Side-chain swaps in a minibinder against ribose-5-phosphate isomerase B

The starting design was a helical minibinder of 77 residues, set against ribose-5-phosphate isomerase B. Every structure and binding effect described here was computed, not measured.

Target sequence: MRIHIGTDHAGFELKNRLVQNLQNKGHEVTDHGAHSYDALDDYPPFCTAVGEAVVAEPGALGIVIGGSGNGEQIAANKVAGVRAALVWNEDTARLAREHNDANVISVGARQHSEEELEQLIDVFLAEPFSGAERHQRRIDLMARYERTGGYEDAGGHEENTPAAGATTD

Starting design: MSELPKELEEYVEKKGPSPKVKVRFEQFKKLSEKQLLAQYYWIKELYERTGTPDIAAYFEAIYRAWKRKQRRKRRRR

Folding the sequences together gives this model.
């Protein structure tokens, strides 16, 4: 499958090993950098490059790597159409795909052994989206919000409209 | 390297068509025969270790992509 991968210096060497391992599994891998070790680089441009490539190619998936993976998840999610999931065990890897059609996995290199990270990535890459109506509906709501800043065209569900600010005190 | 694993062929024939195959097939038809074979063994091992993913749609997509390549090769003879 088409895989886009990116990290800053913190995951640089791990990324290079993962690229080789993913290619050996028969994936088509595009490495978005970092392409050299630079202790002063910053993760957001690498993460958004992965996100942009993923949304441009239907069925492609992305991998972003950080210390904990939180910042990388946040950065990738700034790209419209990206659903980046932070994954820390097999259940969260599977559910990111099965329930959420997540198209980018974020992992923390300091949170797991390399073997565990490969396992989490493998589970994520292999698990299909369920296609269940309730999950697709929620994905469509997020896509609408990204496009319009609201939910008014979201099928007329009144429960999807937050209460007017009378109760926000 | 024109031979598809017999186990894969038998699995796909026994299970029949899966409605979830389309997205995987569109990506797999772009892969080489070597890459398709690597995908088969990778997903087989992962399933044996973890019980996931649903291998029926995955194996069907690999099988269809392989058969498409064999059909195209015969047309060029």
């Amino acid at each position: 499958m088409r895989i886009h991968i990116g990290t800053d210096h913190a995951g640089f060497e791990l990324k290079n090993r993962l690229v080789q391992n993913l290619q050996n599994k028969g994936h088509e891998v595009t490495d978005h950098g970092a392409h050299s070790y630079d202790a002063l680089d910053d993760y957001p441009p690498f993460c958004t490059a992965v996100g942009e490539a993923v949304v441009a190619e239907p069925g492609a998936l992305g991998i972003v790597i950080g210390g904990s993976g939180n910042g990388e998840q946040i950065a990738a999610n700034k790209v419209a159409g990206v659903r980046a999931a932070l994954v820390w065990n097999e259940d969260t890897a599977r559910l990111a795909r099965e329930h959420n059609d997540a198209n980018v996995i974020s992992v923390g290199a300091r949170q797991h052994s390399e073997e565990e990270l490969e396992q989490l990535i493998d589970v994520f890459l292999a698990e299909p989206f369920s296609g269940a109506e309730r999950h697709q509906r929620r994905i469509d709501l997020m896509a609408r919000y990204e496009r319009t800043g609201g939910y008014e065209d979201a099928g007329g569900h009144e429960e999807n409209t937050p209460a007017a600010g009378a109760t926000t005190d | 390297m024109s031979e598809l694993p017999k186990e894969l062929e038998e699995y796909v024939e026994k299970k029949g068509p899966s409605p979830k195959v389309k997205v995987r097939f569109e990506q797999f038809k772009k892969l080489s025969e070597k890459q398709l074979l690597a995908q088969y063994y990778w997903i087989k091992e992962l399933y044996e270790r973890t019980g996931t993913p649903d291998i029926a749609a995955y194996f069907e997509a690999i099988y269809r992509a392989w058969k498409r390549k064999q059909r195209r090769k015969r047309r060029r003879r």

The binder's third helix lay across two stretches of the target. Its Q35, A38 and Q39 met target K25 to H27, its I43, L46 and R49 met the target helix spanning Q119 to A126, and its W42 bridged the two. From the second helix, R24 and Q27 hydrogen-bonded to the target's backbone.

1. K20R/V23Q/A38Q was predicted to be harmful. Binder A38 had rested against target K25, while K20 and V23 had made little or no contact. The variant could not be placed reliably, so crowding at position 38 was only a possible cause.

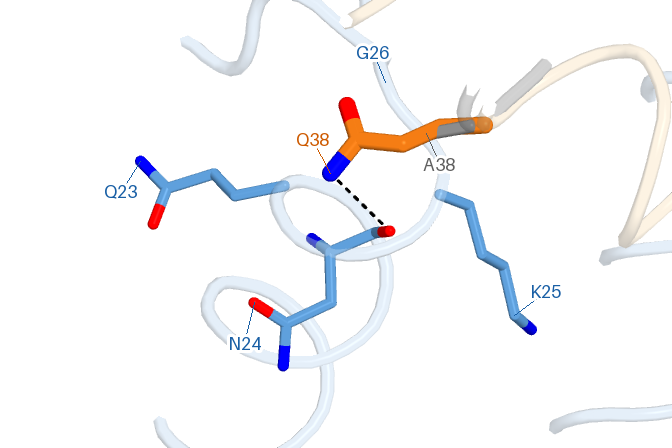
A38Q beside target N24, K25 and G26, with the old side chain gray, the new one orange and the target's residues blue. These views use one predicted model apiece and draw its polar contacts as dashes; the text follows the consensus of the predictions, so the two can differ.

2. W42L/T52H was predicted to destabilize the complex greatly, and no dependable binding mode emerged. Binder W42 had touched target K25, H27, L125 and A126 and hydrogen-bonded to D122, while binder T52 had bonded to target E127. Leucine has neither the indole's breadth nor its NH donor, a likely cost, although the swaps were not tested apart.

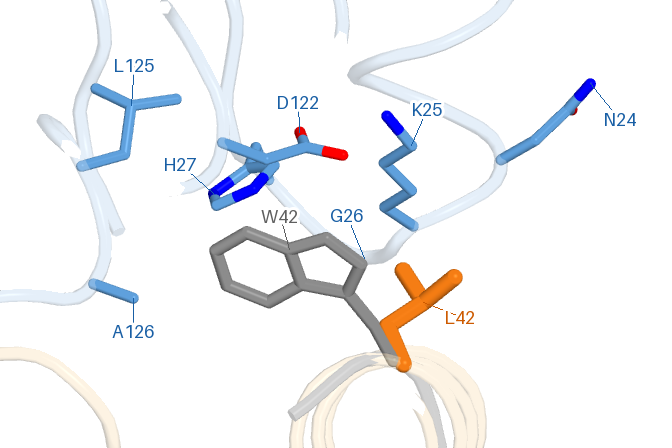
W42L, overlaid on the earlier pose, among target K25, H27, D122 and L125.

3. K30R/T52N was expected to be a stronger binder. In a binder loop, K30 had only grazed target E57, whereas R30 formed a salt bridge with target E28. N52 kept threonine's hydrogen bond to target E127. The new ion pair, and another between binder R49 and target E90, may have supplied the gain. Both swaps were carried forward.

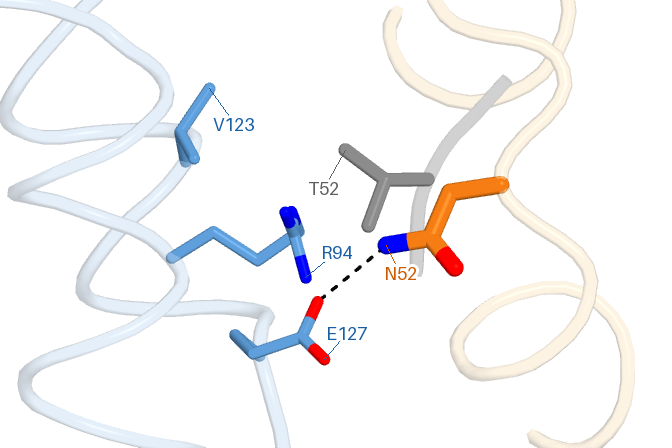
T52N with target R94, V123 and E127.

4. K20I/I55V was a poorer predicted binder than the best design so far. In the fourth helix, I55 had leaned on target A126, which the shorter valine scarcely reached. I20 gave up lysine's faint contact with target P128 and F129. Either loss could have mattered.

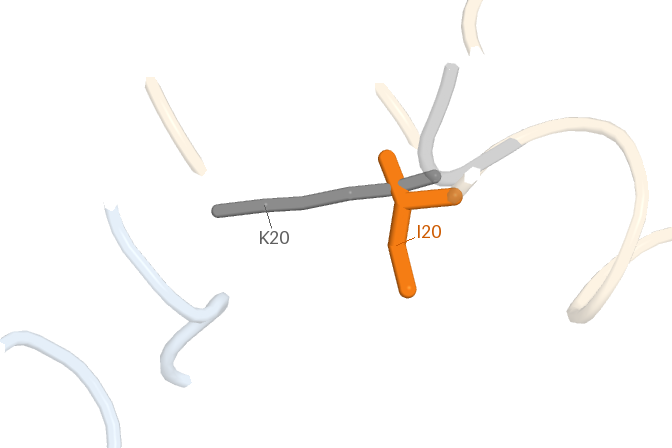
K20I, with the old binder overlaid on the new pose and no target residue near enough to draw.

5. R30K/Q39F was predicted to be very harmful, leaving the binder's placement uncertain. Binder Q39 had lain against target G26 and hydrogen-bonded to H27 and the backbone of K25. A phenyl ring cannot replace the amide's bonds, and the other swap removed the arginine that had paired with target E28, so both may have contributed.

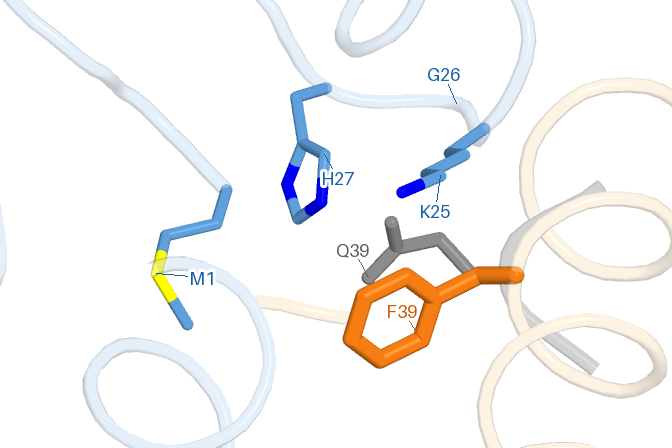
Q39F with target M1, K25, G26 and H27.

6. L31K/A38K/I43V was expected to be a far weaker binder. Binder L31 and A38 had sat against target E28 and K25, respectively, and I43 had brushed target A126. No convincing complex was found. A lysine facing target K25 could be repelled, but its share of the loss was unknown.

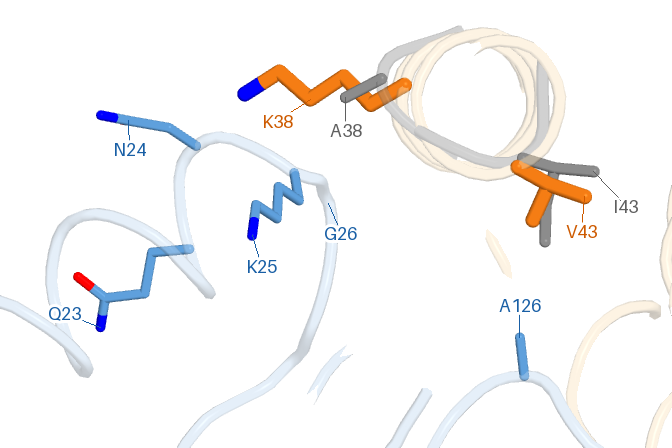
A38K and I43V with target N24, K25, G26 and A126.

7. F28L/T50V/D54N was predicted to stabilize the complex. Binder D54 had sat near the like charges of target E98 and E127; neutral N54 hydrogen-bonded to E127 and stayed against P128, plausibly turning repulsion into attraction. L28 now met target M1, and V50 lightly touched target E90, Q119 and V123, where neither predecessor had held a contact. All three swaps were kept, with their separate effects unresolved.

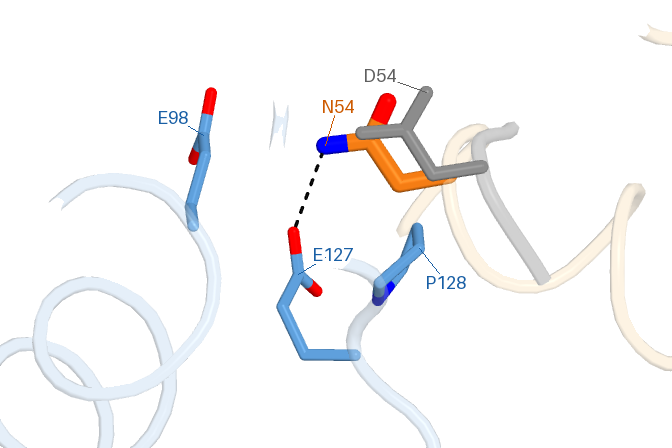
D54N with target E98, E127 and P128.

8. Y41N/P53I was predicted to be helpful. Binder position 41 made no lasting contact before or after. In the loop, P53 had lost touch with the target, but I53 reached target V123, alongside binder L46 and V50. A larger nonpolar cluster was a reasonable explanation, though binder R24 also regained a bond to the backbone of target A126. Both swaps joined the best design so far.

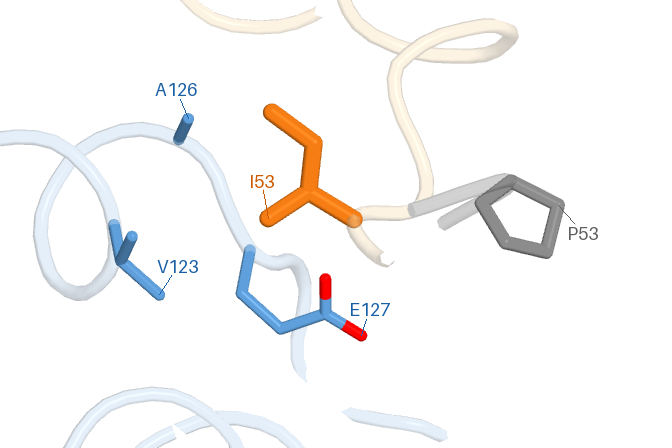
P53I near target V123, A126 and E127, with the old binder overlaid on the new pose.

9. R24I/A38L/N52L was a much poorer predicted binder. R24 had hydrogen-bonded to the backbone of target L125 and A126, whereas I24 merely skimmed target P128. L38 spread over target N24, K25 and G26, and L52 lost a faint contact with target R94. Binder I43, L46 and V50 also lost packing on target A126 or V123, suggesting that the third helix sat less snugly.

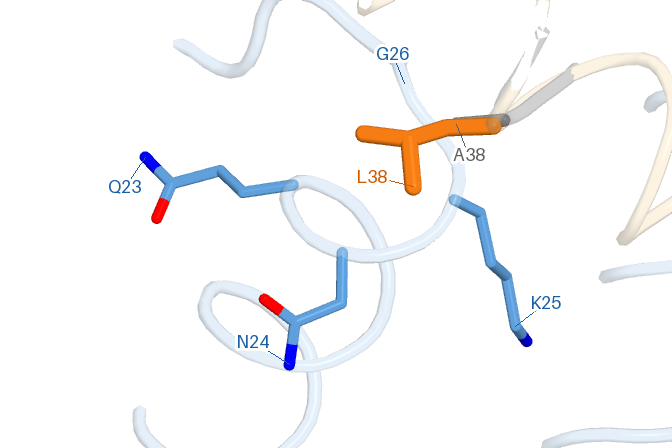
A38L with target Q23, N24, K25 and G26.

10. L28H/Q35N/V50G was predicted to destabilize the complex severely. Binder N35 still lay on target G26, and H28 lost only a light touch on target M1. Glycine, however, gave up valine's packing against target Q119 and V123, and binder L46 also left V123. The missing side chain and glycine's low helix propensity may both have counted.

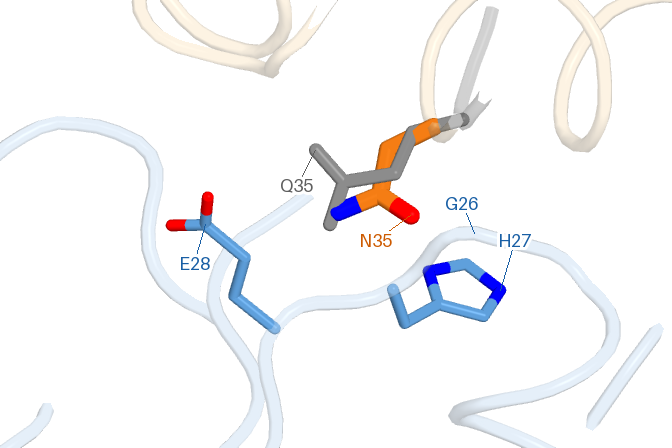
Q35N with target G26, H27 and E28.

11. V50P/Y58A was expected to be a much weaker binder. P50 only grazed target E90 instead of covering Q119 and V123, and A58 lost tyrosine's contacts with target M1 and A126. Binder I43 and L46 lost packing too, perhaps because proline distorted the end of their helix.

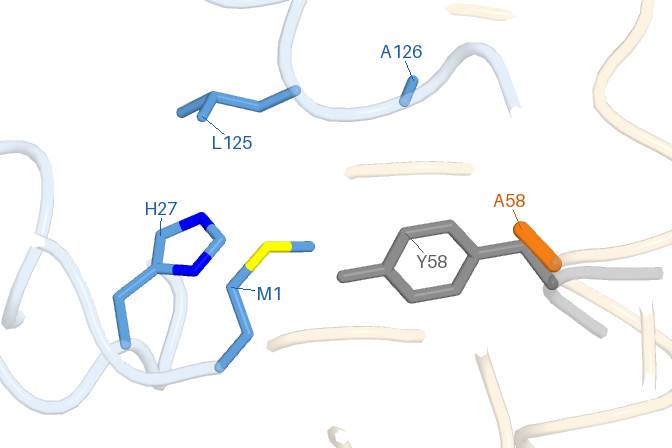
Y58A with target M1, H27, L125 and A126.

12. Q39E/V50I/I53V was predicted to be highly harmful. Binder E39 still bonded to target H27 but traded the bonds to target K25 for one to the backbone of M1. I50 held only target Q119, V53 hardly reached target V123, and L46 lost that residue as well. Even these conservative swaps apparently disturbed both the polar and the nonpolar contacts.

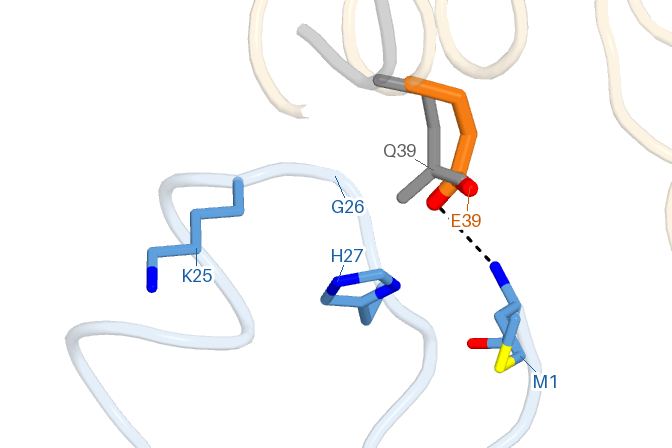
Q39E with target M1, K25, G26 and H27.

13. L31M/L46F/I53A was a far poorer predicted binder, with no trustworthy placement. Binder L31 had met target E28, L46 had fitted against target D122 and V123, and I53 had shared V123. Phenylalanine may have been too bulky for that patch and alanine too short.

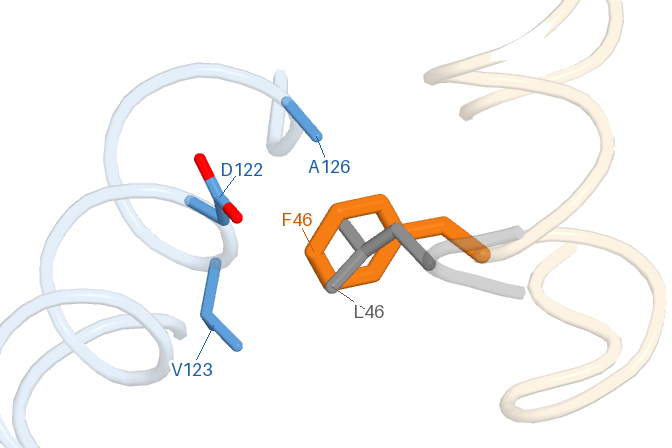
L46F with target D122, V123 and A126.

14. Q39T/Y58D was predicted to be strongly destabilizing, and the new contacts could not be established. Threonine was probably too short to reproduce glutamine's bonds to target K25 and H27. Aspartate put a charge where the binder's ring had covered nonpolar target M1 and A126.

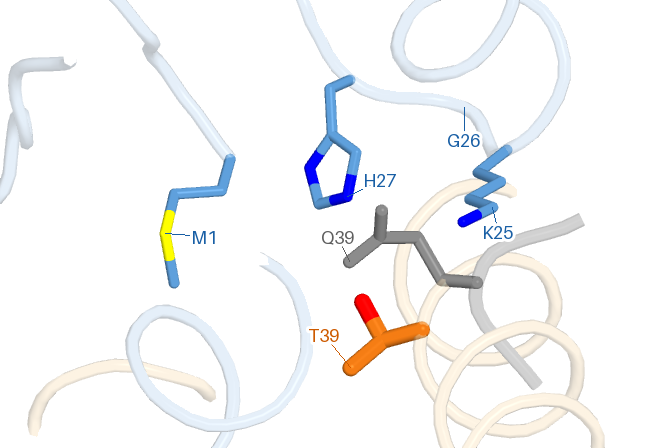
Q39T with target M1, K25, G26 and H27.

15. Q27S/L28Y was expected to bind far more weakly. Binder Q27 had lain against target M1 and G59 and bonded to the G59 backbone; serine kept only a trace of the M1 contact. Y28 lost leucine's light touch on the same methionine. Binder K20 and R24 also shed contacts, as though the second helix had loosened its hold.

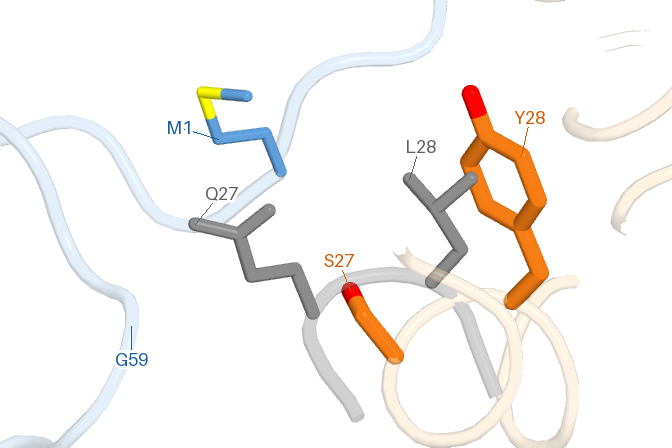
Q27S and L28Y with target M1 and G59.

16. A38K/W42R was predicted to be very harmful and gave no well-defined complex. Binder A38 and W42 had both touched target K25, so two positive charges there could have been repelled. Arginine might in principle pair with target D122, but it would poorly replace the ring's packing against target H27 and L125.

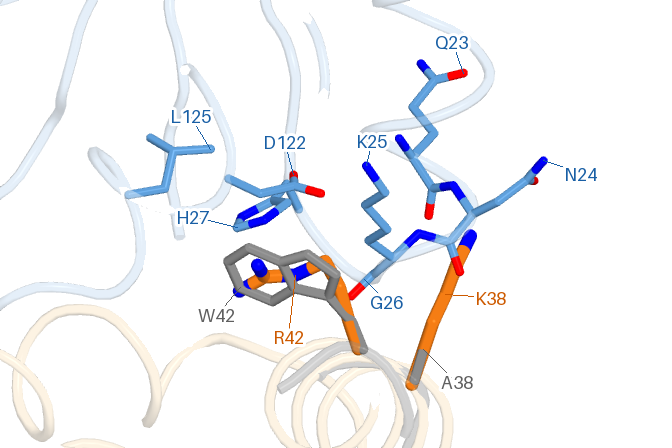
W42R and A38K, overlaid on the earlier pose, near target K25, H27, D122 and L125.

17. L28Q/Q39F was a much poorer predicted binder, again without a reliable placement. Binder L28 had only brushed target M1, whereas Q39 had bonded to target K25 and H27. Every variant replacing Q39 fared far worse, which pointed to its amide, although it was never changed alone.

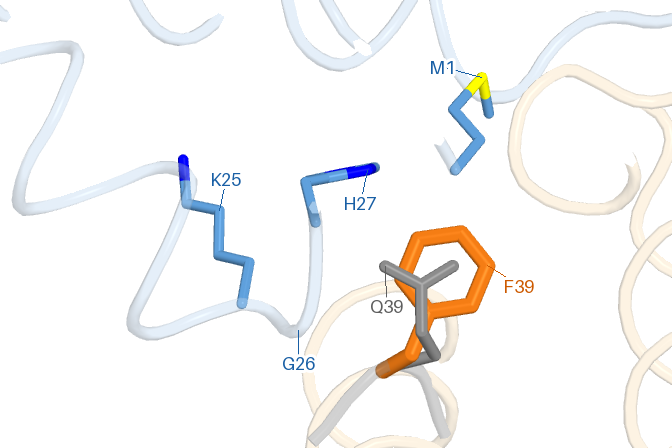
Q39F, overlaid on the earlier pose, with target M1, K25, G26 and H27.

The best design overall was variant 8, carrying F28L/K30R/Y41N/T50V/T52N/P53I/D54N. It was expected to be a far stronger binder than the start, and its interface was modelled with confidence.

Final design: MSELPKELEEYVEKKGPSPKVKVRFEQLKRLSEKQLLAQYNWIKELYERVGNINIAAYFEAIYRAWKRKQRRKRRRR

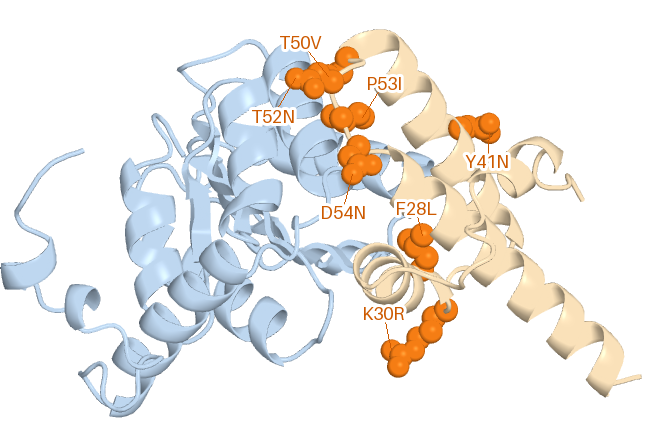
The final complex, with the target pale blue, the binder pale orange and the side chains that differ from the start as orange spheres.

The predictions favored a binder whose third helix carried glutamine at 39, bonding to target K25 and H27, and tryptophan at 42, spanning from those residues to target D122 and L125. Around target V123 they favored medium-sized aliphatic side chains, as in binder L46, V50 and I53, with I43 and Y58 covering target A126. Long polar side chains at binder 24 and 27 reached the target's backbone, and a neutral amide at 54 suited the acidic surroundings of target E127.

The predictions disfavored variants that enlarged binder A38, replaced Q39 or W42, shortened the side chains at 24, 27, 53 or 58, or put glycine or proline at 50. Because every variant combined swaps, these preferences remained inferences about the individual positions.